# An antibody Fv against a heavy-metal-associated domain

The starting design is an antibody Fv that sits across a loop and the adjoining helix of a heavy-metal-associated domain-containing protein from an Acidobacteriota bacterium. All structures and outcomes here are computed, and none has been measured.

Target: MNRKPAVITAALLIAVSPAVGEQGKKADPAAPAAATLQLTQCALKVGGMTCSACEENVQKGLLKVDGVKSAKADAKTGEVVVKYDSKKTTPEKIVAAFNQSSTGYRAEVPKPKGQ

Starting design: VH: EVQLLQSGAELVRPGALVKLSCKASGFTNSGPGIHWVKQRPEQGLEWFGWINIGTDDKIYDPKFQGKASITADTSSNTAYLQLSSLTSEDTAVYYCAGEDDVRGTMDYWGQGTSVTVSS VL: DVLMTQTPLSLPVSLGDQASISCRSSQSLLSSSGNNYLEWYLQKPGQSPKLLIYKASNRHSGVPDRFSGSGSGTDFTLKISRVEAEDLGVYYCFQKMAPPLTFGGGTKLEIK

Here is the predicted structure of the unmutated complex.
């Protein structure tokens, strides 16, 4: 699963740990399960961020795309980490909408690389 | 100490091609952003391109597309500027400028390379 | 492209005078985070440019405090409170808001 760094689904589950007699070992509770908003994460590639405001402009443009909840751009690497509602959009739809915007930047979904 | 060392002056004929170098040393990151700036004789500064040496990401002022080709060699930490189809309008000093790794400002400047296109 | 207009083109002064240089941009340089991405550079005769001011008002390391930058949005000013001989040269404003990055036309600070 380390080959999909571009998409991360955060889900919280609450598991009730039964008190079953196990001596000398601390039961490790499962992650809490809760009804939460499903946020999925992807990494996009955006080139040409040479200006001081470029990270902000790219982030602002991505946040205008329906379903995008956050965007964090790093001009040094060209990587933009986007959190989005997977029920509303996909990385490919995000890129398509962003590339049609007036920001002047172009984003792409990086192809997965072998290890 | 941070330095940018540019290649020596060029005297060339119209229509020729020249490749200039800008060697970066002393930068704390292994791939600084390098800006390219042109200054014609007794005229102002004109930004025309940028490259990240580490990622090979680059952008040009559209007016210089086709005239300038900016490349980098990460292993030597060197950026290159190739100018093609030279005319008298290309006679200028060409500076490279390196970014501070925190602020991204052009803190470090090379000494400039003079290119003279003489017919 | 963001057009950068500097005035005056030439500024003759006596040593010890105050100098004031204006830069106006065709588009706002004020980002959504509240930063003005305007820089000032000095090019002394025969030298490479040097950074003086970033984000409109922050002095670069080693720049004397007689230099101050101000302004927001589209109108910016560089002031030198007491001009010294080492301050002579051409001053450029530079926008770092959007590519292509652009310089102003320059202001030559020179002795009367």
């Amino acid at each position: 699963m380390n080959r999909k760094p571009a998409v991360i689904t955060a889900a919280l589950l609450i598991a009730v740990s039964p008190a079953v007699g196990e001596q000398g070992k601390k039961a490790d509770p499962a992650a809490p399960a809760a009804a939460t908003l499903q946020l999925t994460q992807c990494a996009l590639k955006v080139g040409g961020m040479t200006c001081s405001a470029c990270e902000e402009n790219v982030q602002k443009g991505l946040l205008k795309v329906d379903g995008v909840k956050s965007a964090k751009a790093d001009a040094k690497t060209g990587e933009v980490v986007v959190k989005y509602d997977s029920k509303k959009t996909t990385p490919e739809k995000i890129v398509a909408a962003f590339n049609q915007s007036s920001t002047g930047y172009r984003a792409e979904v990086p192809k997965p690389k072998g290890q | 100490e941070v330095q940018l060392l540019q290649s020596g002056a060029e005297l060339v004929r119209p229509g020729a091609l020249v490749k200039l170098s800008c060697k970066a040393s002393g930068f704390t990151n292994s791939g600084p952003g390098i800006h390219w700036v042109k200054q014609r004789p007794e005229q102002g500064l004109e930004w025309f391109g940028w490259i990240n040496i580490g990622t090979d990401d680059k952008i040009y002022d559209p007016k210089f597309q086709g005239k300038a080709s900016i490349t980098a060699d990460t292993s030597s930490n060197t950026a290159y500027l190739q100018l093609s189809s030279l005319t008298s309008e290309d006679t200028a000093v060409y500076y490279c400028a390196g970014e501070d790794d925190v602020r991204g400002t052009m803190d470090y400047w090379g000494q400039g390379t003079s290119v003279t296109v003489s017919s | 492209d963001v057009l950068m207009t500097q005035t005056p083109l030439s500024l003759p002064v006596s040593l010890g005078d105050q100098a004031s240089i204006s830069c106006r941009s065709s588009q706002s340089l004020l980002s959504s985070s509240g930063n003005n991405y305007l820089e000032w550079y000095l090019q002394k005769p025969g030298q490479s440019p040097k950074l003086l001011i970033y984000k409109a008002s922050n002095r670069h390391s080693g720049v004397p405090d007689r230099f101050s930058g101000s302004g927001s949005g589209t109108d910016f000013t560089l002031k030198i409170s007491r001009v010294e001989a080492e301050d002579l040269g051409v001053y450029y404003c530079f926008q770092k808001m959007a590519p292509p990055l652009t310089f102003g036309g320059g202001t030559k600070l020179e002795i009367k």

The prefixes H: and L: mark the binder's heavy and light chains, each numbered sequentially, and unprefixed residues belong to the target.

H:Trp50, H:Asp57 and H:Ile59 of CDR-H2 meet the target loop at Gly47, Gly48 and Thr50. CDR-L3 follows that loop through Cys51 and Ser52 into the helix at Ala53 and Asn57. From CDR-L1, L:Ser31, L:Ser33 and L:Tyr37 hydrogen-bond to the helix's Glu56, while the backbone of H:Asp101 in CDR-H3 bonds to Lys76 on another loop. Each step mutates the baseline, the best design so far.

## The light chain along the helix

Step 1. How would L:Ala98Gly change the binder's engagement with the target?

Prediction: It weakens engagement greatly. This CDR-L3 alanine only grazes Cys51, yet the glycine variant has no reliable docking position. Glycine's flexibility may unsettle a loop whose neighbouring residues contact the target.

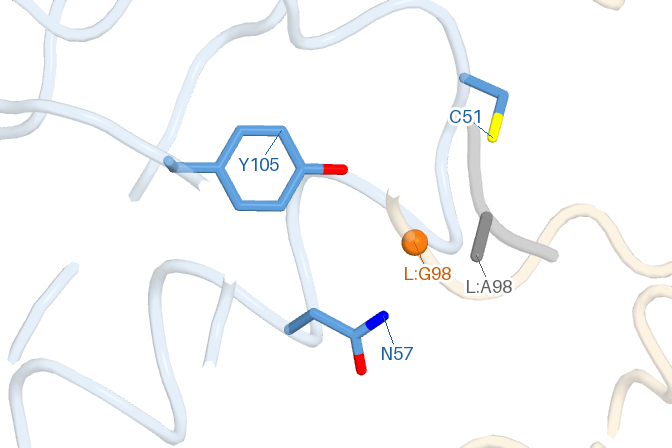
L:Ala98Gly near Cys51, Asn57 and Tyr105, with the old side chain gray, the new one orange and target residues blue. Here and below, any dashes link polar atoms that lie close in one sampled model; the text counts only contacts that most of the models share.

Step 2. With L:Tyr37Val, is modelled binding tightened or loosened?

Prediction: Loosened, and by a lot. The CDR-L1 tyrosine rests against Ser52 and Ala53 and hydrogen-bonds to Glu56. Valine is shorter and lacks a hydroxyl, which probably explains why the variant cannot be placed with confidence.

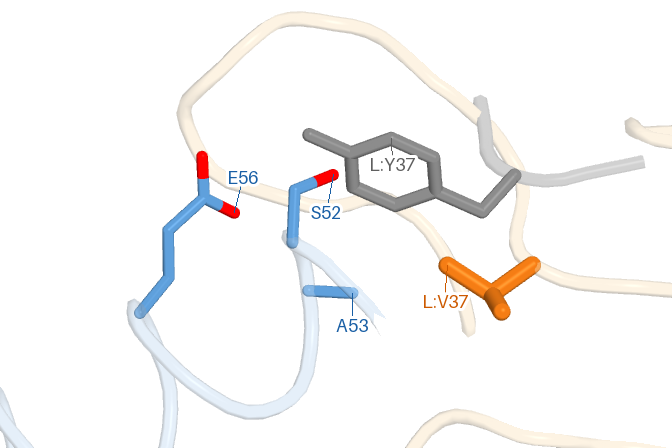
L:Tyr37Val with Ser52, Ala53 and Glu56.

Step 3. Compared with the baseline, does L:Ser31Leu improve predicted binding?

Prediction: No, binding declines sharply. Serine hydrogen-bonds to Glu56, whereas leucine would put a bulky, nonpolar group beside that carboxylate. No dependable complex emerges.

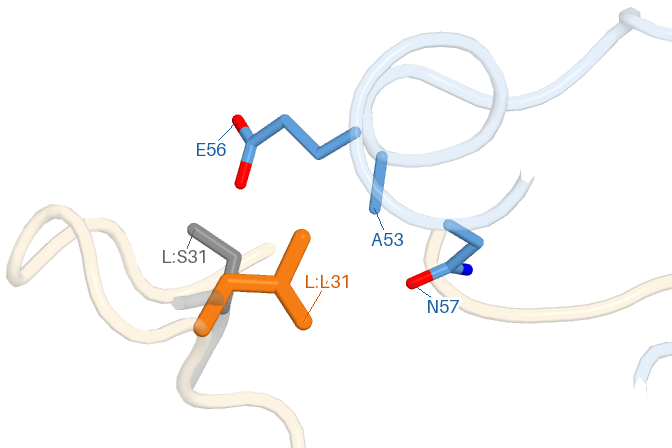
L:Ser31Leu laid onto the earlier design's pose, with Ala53, Glu56 and Asn57.

Step 4. Is L:Asn35Gly predicted to strengthen or weaken binding?

Prediction: It weakens binding severely, leaving the binder's placement uncertain. The asparagine has no lasting target contact, so contacts do not explain this. It may help shape CDR-L1.

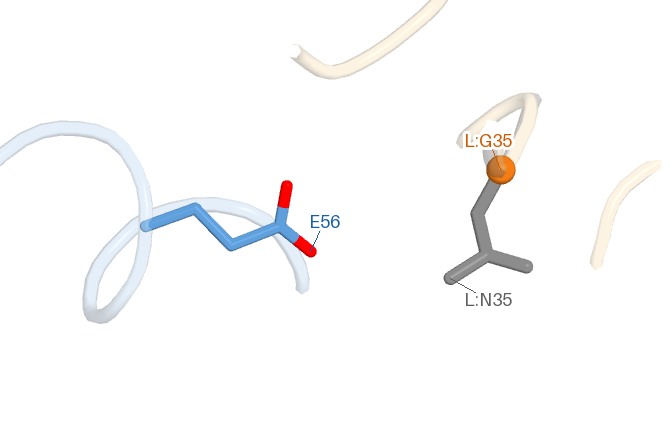
L:Asn35Gly laid onto the earlier design's pose, with Glu56.

Step 5. Does L:Ser31Lys lose or gain predicted affinity?

Prediction: It loses a great deal. Lysine could in principle replace serine's hydrogen bond to Glu56 with a salt bridge, but no convincing arrangement appears. Complementary charge seems insufficient when the side chain is so much longer.

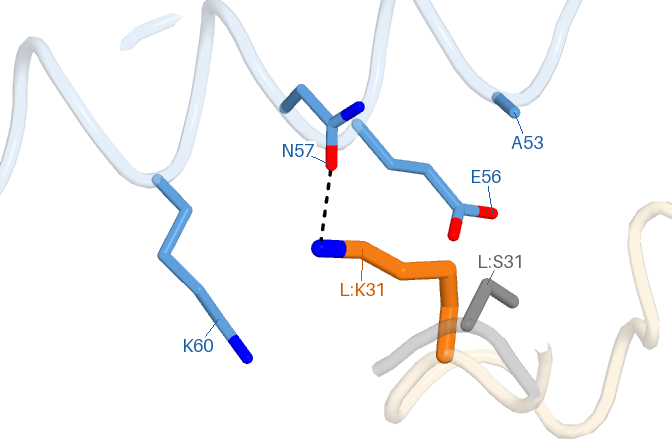
L:Ser31Lys with Ala53, Glu56, Asn57 and Lys60.

## The CDR-H3 loop

Step 6. How would H:Glu99Thr change engagement?

Prediction: It weakens engagement. Glutamate only brushes Thr50, and the shorter, uncharged threonine leaves the docking in doubt. So faint a contact does little to explain the loss.

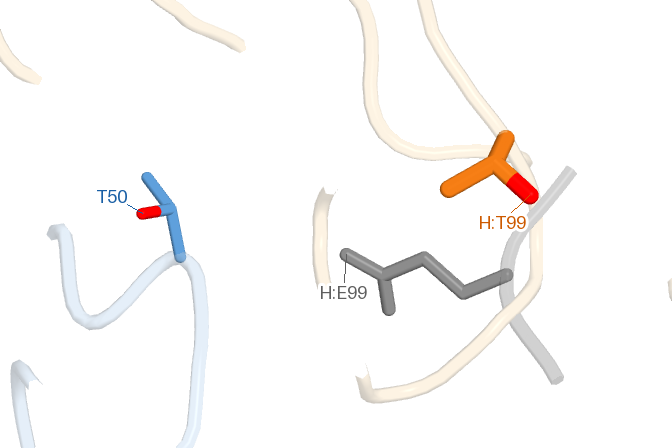
H:Glu99Thr with Thr50.

Step 7. With H:Gly104Tyr, is modelled binding tightened or loosened?

Prediction: Tightened, by the look of it. Glycine makes no consistent contact, while tyrosine lies against Glu55, Ala75 and Lys76 and hydrogen-bonds to Glu55. Its polar-tipped ring appears well suited to bridging the helix and the nearby loop.

Elsewhere, H:Trp50 gains contact with Gly48 and Met49, and the H:Arg103 backbone bonds to Ser52, while L:Met97 leaves Ala53 and L:Leu101 leaves Thr50. H:Tyr104 joins the baseline.

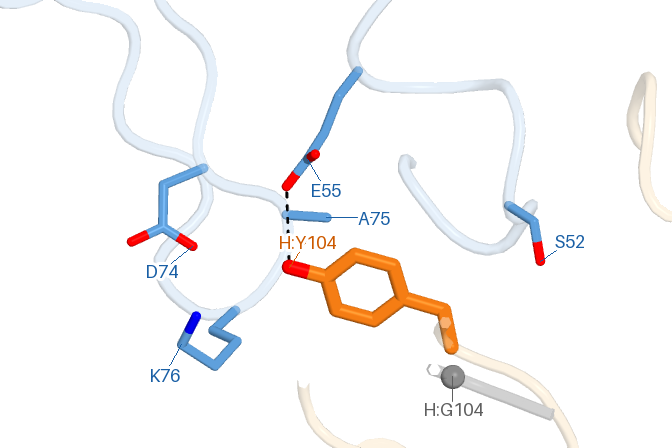
H:Gly104Tyr with Ser52, Glu55, Asp74, Ala75 and Lys76.

## CDR-L1 and CDR-H2

Step 8. With H:Tyr104 in place, does L:Ser31Leu improve predicted binding?

Prediction: No, binding declines steeply. Leucine cannot supply serine's hydrogen bond to Glu56, and the variant finds no trustworthy position. The added heavy-chain contacts apparently cannot compensate.

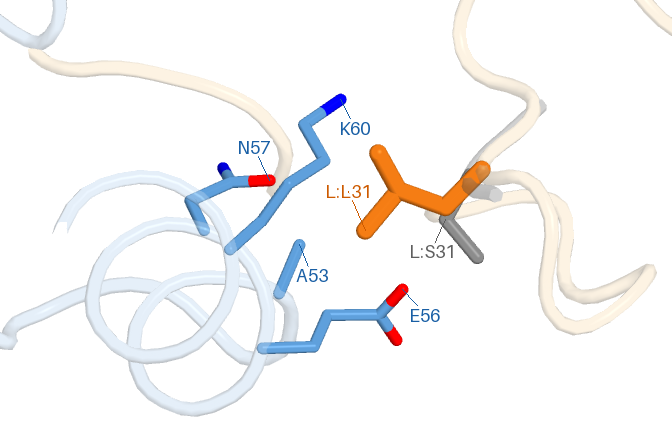
L:Ser31Leu laid onto the earlier design's pose, with Ala53, Glu56, Asn57 and Lys60.

Step 9. Is H:Asp57Asn predicted to strengthen or weaken binding?

Prediction: It weakens binding greatly. The CDR-H2 aspartate touches Gly47 and hydrogen-bonds to the Gly48 backbone. Asparagine is nearly the same size, yet gives no well-defined complex. The charge probably matters, since a carboxylate accepts a backbone NH more strongly than an amide does.

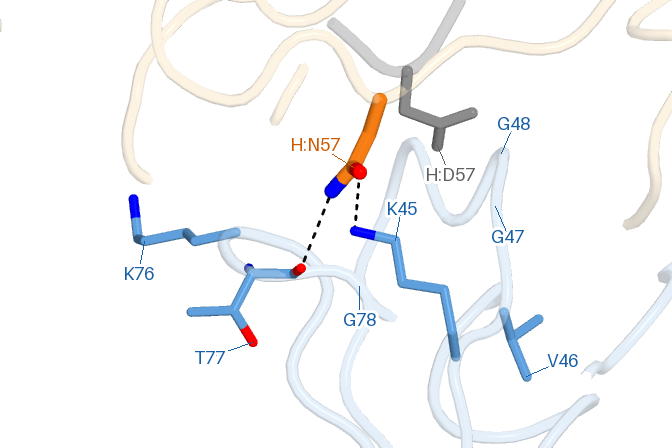
H:Asp57Asn with Gly47, Gly48 and surrounding residues, including Lys45 and Lys76.

Step 10. Does L:Ser32Pro lose or gain predicted affinity?

Prediction: It gains affinity. Serine merely skims Glu56 and Lys60, whereas proline nestles against both, although H:Trp50 loses contact with Gly48. The ring may also stiffen CDR-L1 between the serines that bond to Glu56. L:Pro32 is carried forward.

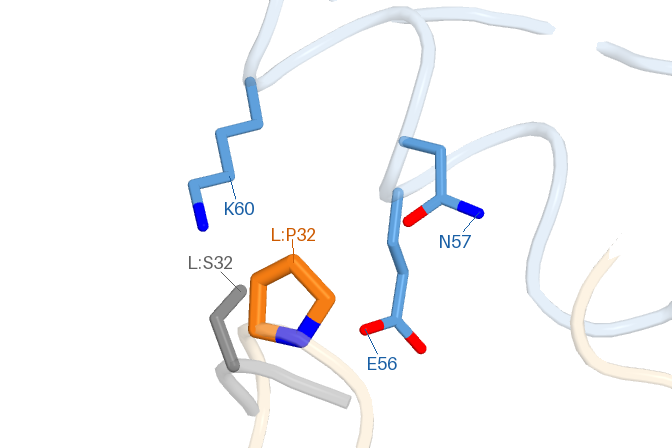
L:Ser32Pro with Glu56, Asn57 and Lys60.

Step 11. With L:Pro32 next door, how would L:Ser31Leu change engagement?

Prediction: It weakens engagement. Leucine now leans on Glu56, but serine's hydrogen bond is gone. L:Pro32 and L:Tyr37 lose their packing against Glu56, and H:Thr55 loses Thr77. The proline may soften the damage, but nonpolar contact still seems a poor replacement for the hydroxyl.

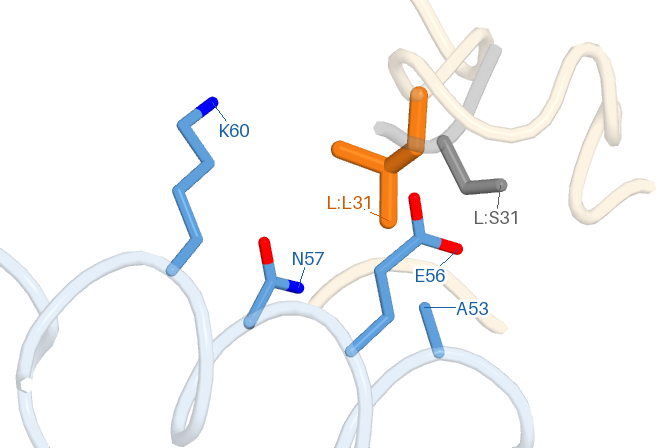
L:Ser31Leu with Ala53, Glu56, Asn57 and Lys60.

Step 12. With L:Ser31Asp, is modelled binding tightened or loosened?

Prediction: Loosened drastically, with no credible docking. Aspartate replaces serine's hydrogen-bond donor with a negative charge that probably repels Glu56. Together with leucine and lysine, this suggests that the position needs a small, neutral donor.

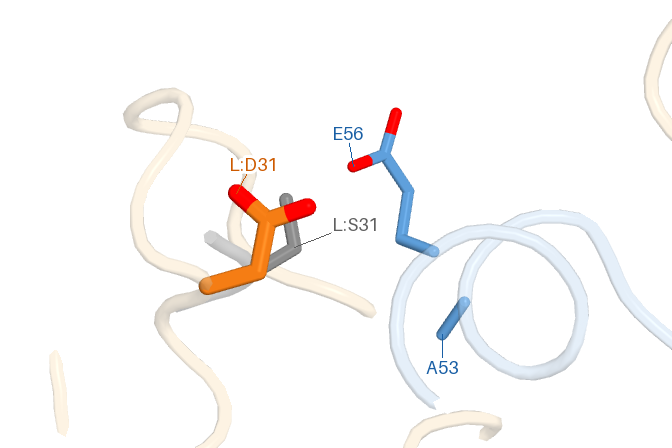
L:Ser31Asp with Ala53 and Glu56.

## Around Ser52 and out to CDR-H1

Step 13. Compared with the baseline, does H:Tyr104Leu improve predicted binding?

Prediction: No, binding declines. Leucine touches Ser52 but gives up tyrosine's hydrogen bond to Glu55 and its packing against Glu55, Ala75 and Lys76. The H:Asp101 backbone bond to Lys76 also disappears. Hydrophobic bulk alone seems inadequate, though the roles of ring and hydroxyl are not separated here.

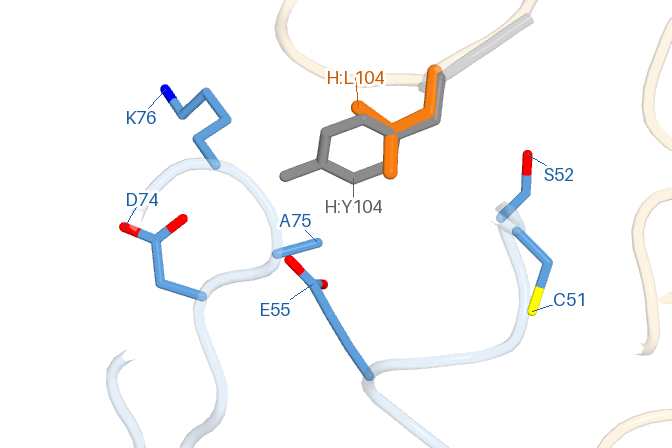
H:Tyr104Leu with Cys51, Ser52, Glu55, Asp74, Ala75 and Lys76.

Step 14. Is L:Lys96Asn predicted to strengthen or weaken binding?

Prediction: It strengthens binding. In the baseline, this CDR-L3 lysine makes only backbone-to-backbone hydrogen bonds, with Ser52 and Ala53. Asparagine keeps them, fits against Cys51 and Ser52, and adds hydrogen bonds to both the backbone and side chain of Ser52. A short amide appears to match the polar groups just before the helix. L:Asn96 enters the baseline.

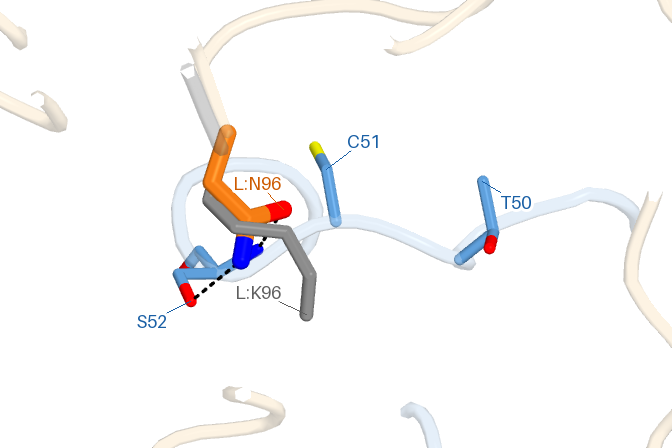
L:Lys96Asn with Thr50, Cys51 and Ser52.

Step 15. Does H:Pro32Phe lose or gain predicted affinity?

Prediction: Neither, to any clear degree. Both side chains at this CDR-H1 position lack persistent target contact, so the aromatic ring seems to have nothing to engage. The baseline keeps proline.

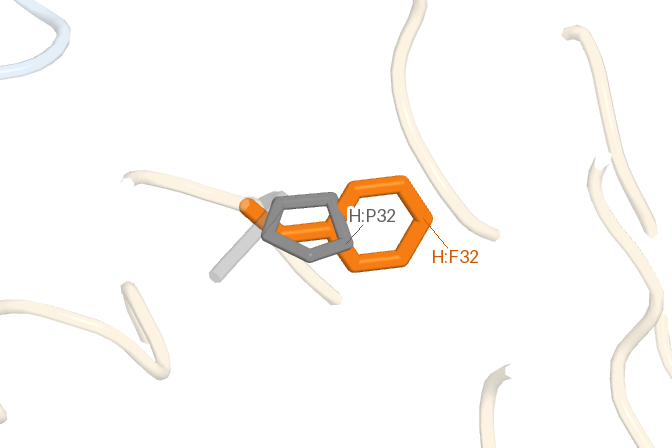
H:Pro32Phe, with no target residue close enough to be drawn.

Step 16. How would L:Met97Val change engagement?

Prediction: It leaves engagement about the same. The hydrogen bond to Asn57 comes from the binder's backbone, so valine retains it. Valine adds contact with Ala53 and H:Ile59 gains Thr50, but the H:Asp101 bond to Lys76 is lost. These changes may offset each other, and methionine stays.

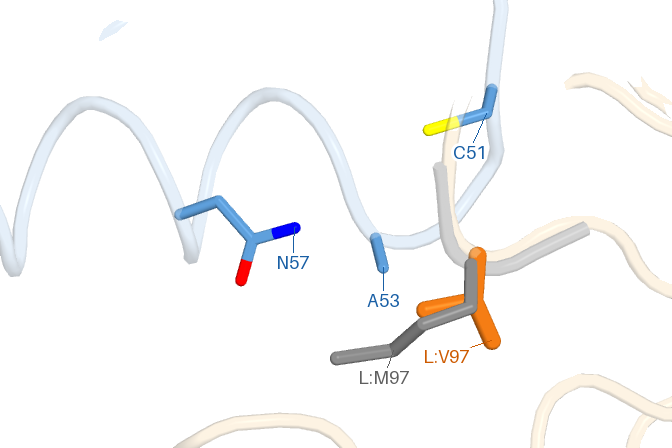
L:Met97Val with Cys51, Ala53 and Asn57.

Step 17. With L:Asn96Ala, is modelled binding tightened or loosened?

Prediction: Loosened, by the look of it. Alanine preserves the backbone bonds with Ser52 and Ala53 but loses asparagine's packing and side-chain hydrogen bonds. L:Glu39 picks up a bond to Ser52, while H:Tyr104 stops resting against it. Since lysine and alanine both trail asparagine, the benefit likely comes from the amide rather than simply from removing lysine.

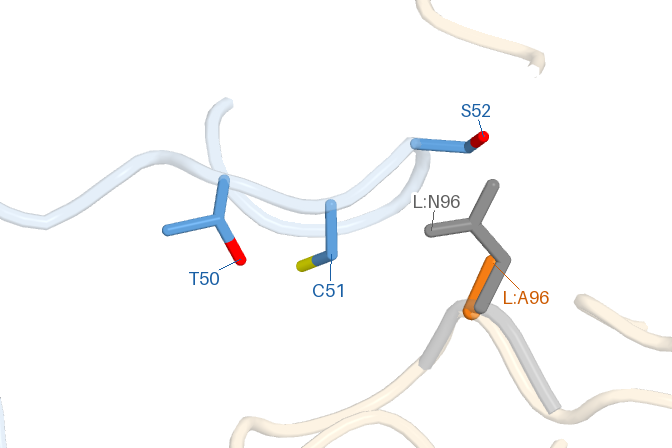
L:Asn96Ala with Thr50, Cys51 and Ser52.

## What this target wants from a binder

The best design is H:Gly104Tyr + L:Ser32Pro + L:Lys96Asn. It has a confidently modelled interface and is predicted to bind far better than the starting design.

Final design: VH: EVQLLQSGAELVRPGALVKLSCKASGFTNSGPGIHWVKQRPEQGLEWFGWINIGTDDKIYDPKFQGKASITADTSSNTAYLQLSSLTSEDTAVYYCAGEDDVRYTMDYWGQGTSVTVSS VL: DVLMTQTPLSLPVSLGDQASISCRSSQSLLSPSGNNYLEWYLQKPGQSPKLLIYKASNRHSGVPDRFSGSGSGTDFTLKISRVEAEDLGVYYCFQNMAPPLTFGGGTKLEIK

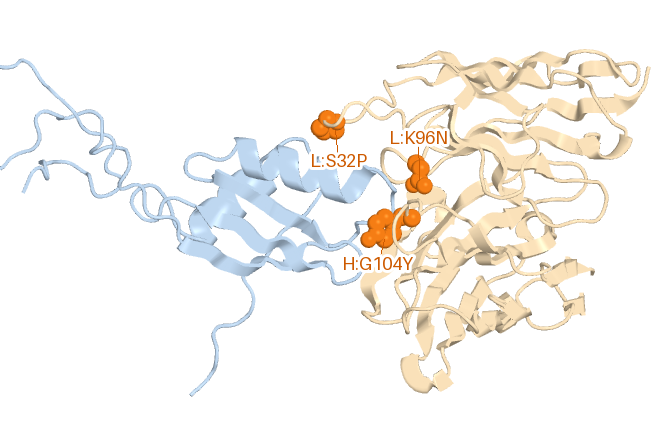
The whole final complex, with the target pale blue, the binder pale orange and side chains that differ from the start as orange spheres.

Along the helix, the predictions favor neutral hydrogen-bond donors around Glu56, supplied by L:Ser31, L:Ser33 and L:Tyr37, with L:Pro32 against Glu56 and Lys60. On the preceding loop, they favor the short amide of L:Asn96 at Ser52 and the carboxylate of H:Asp57 at the Gly48 backbone. They also favor a long aromatic side chain with a polar tip, H:Tyr104, spanning Glu55, Ala75 and Lys76.

The predictions argue against bulk or charge at L:Ser31, smaller aliphatic replacements for either tyrosine, and neutralizing H:Asp57. They also favor keeping L:Ala98, L:Asn35 and H:Glu99, although these hardly contact the target, if at all. H:Pro32 and L:Met97 each tolerate the one substitution tried, without predicted benefit.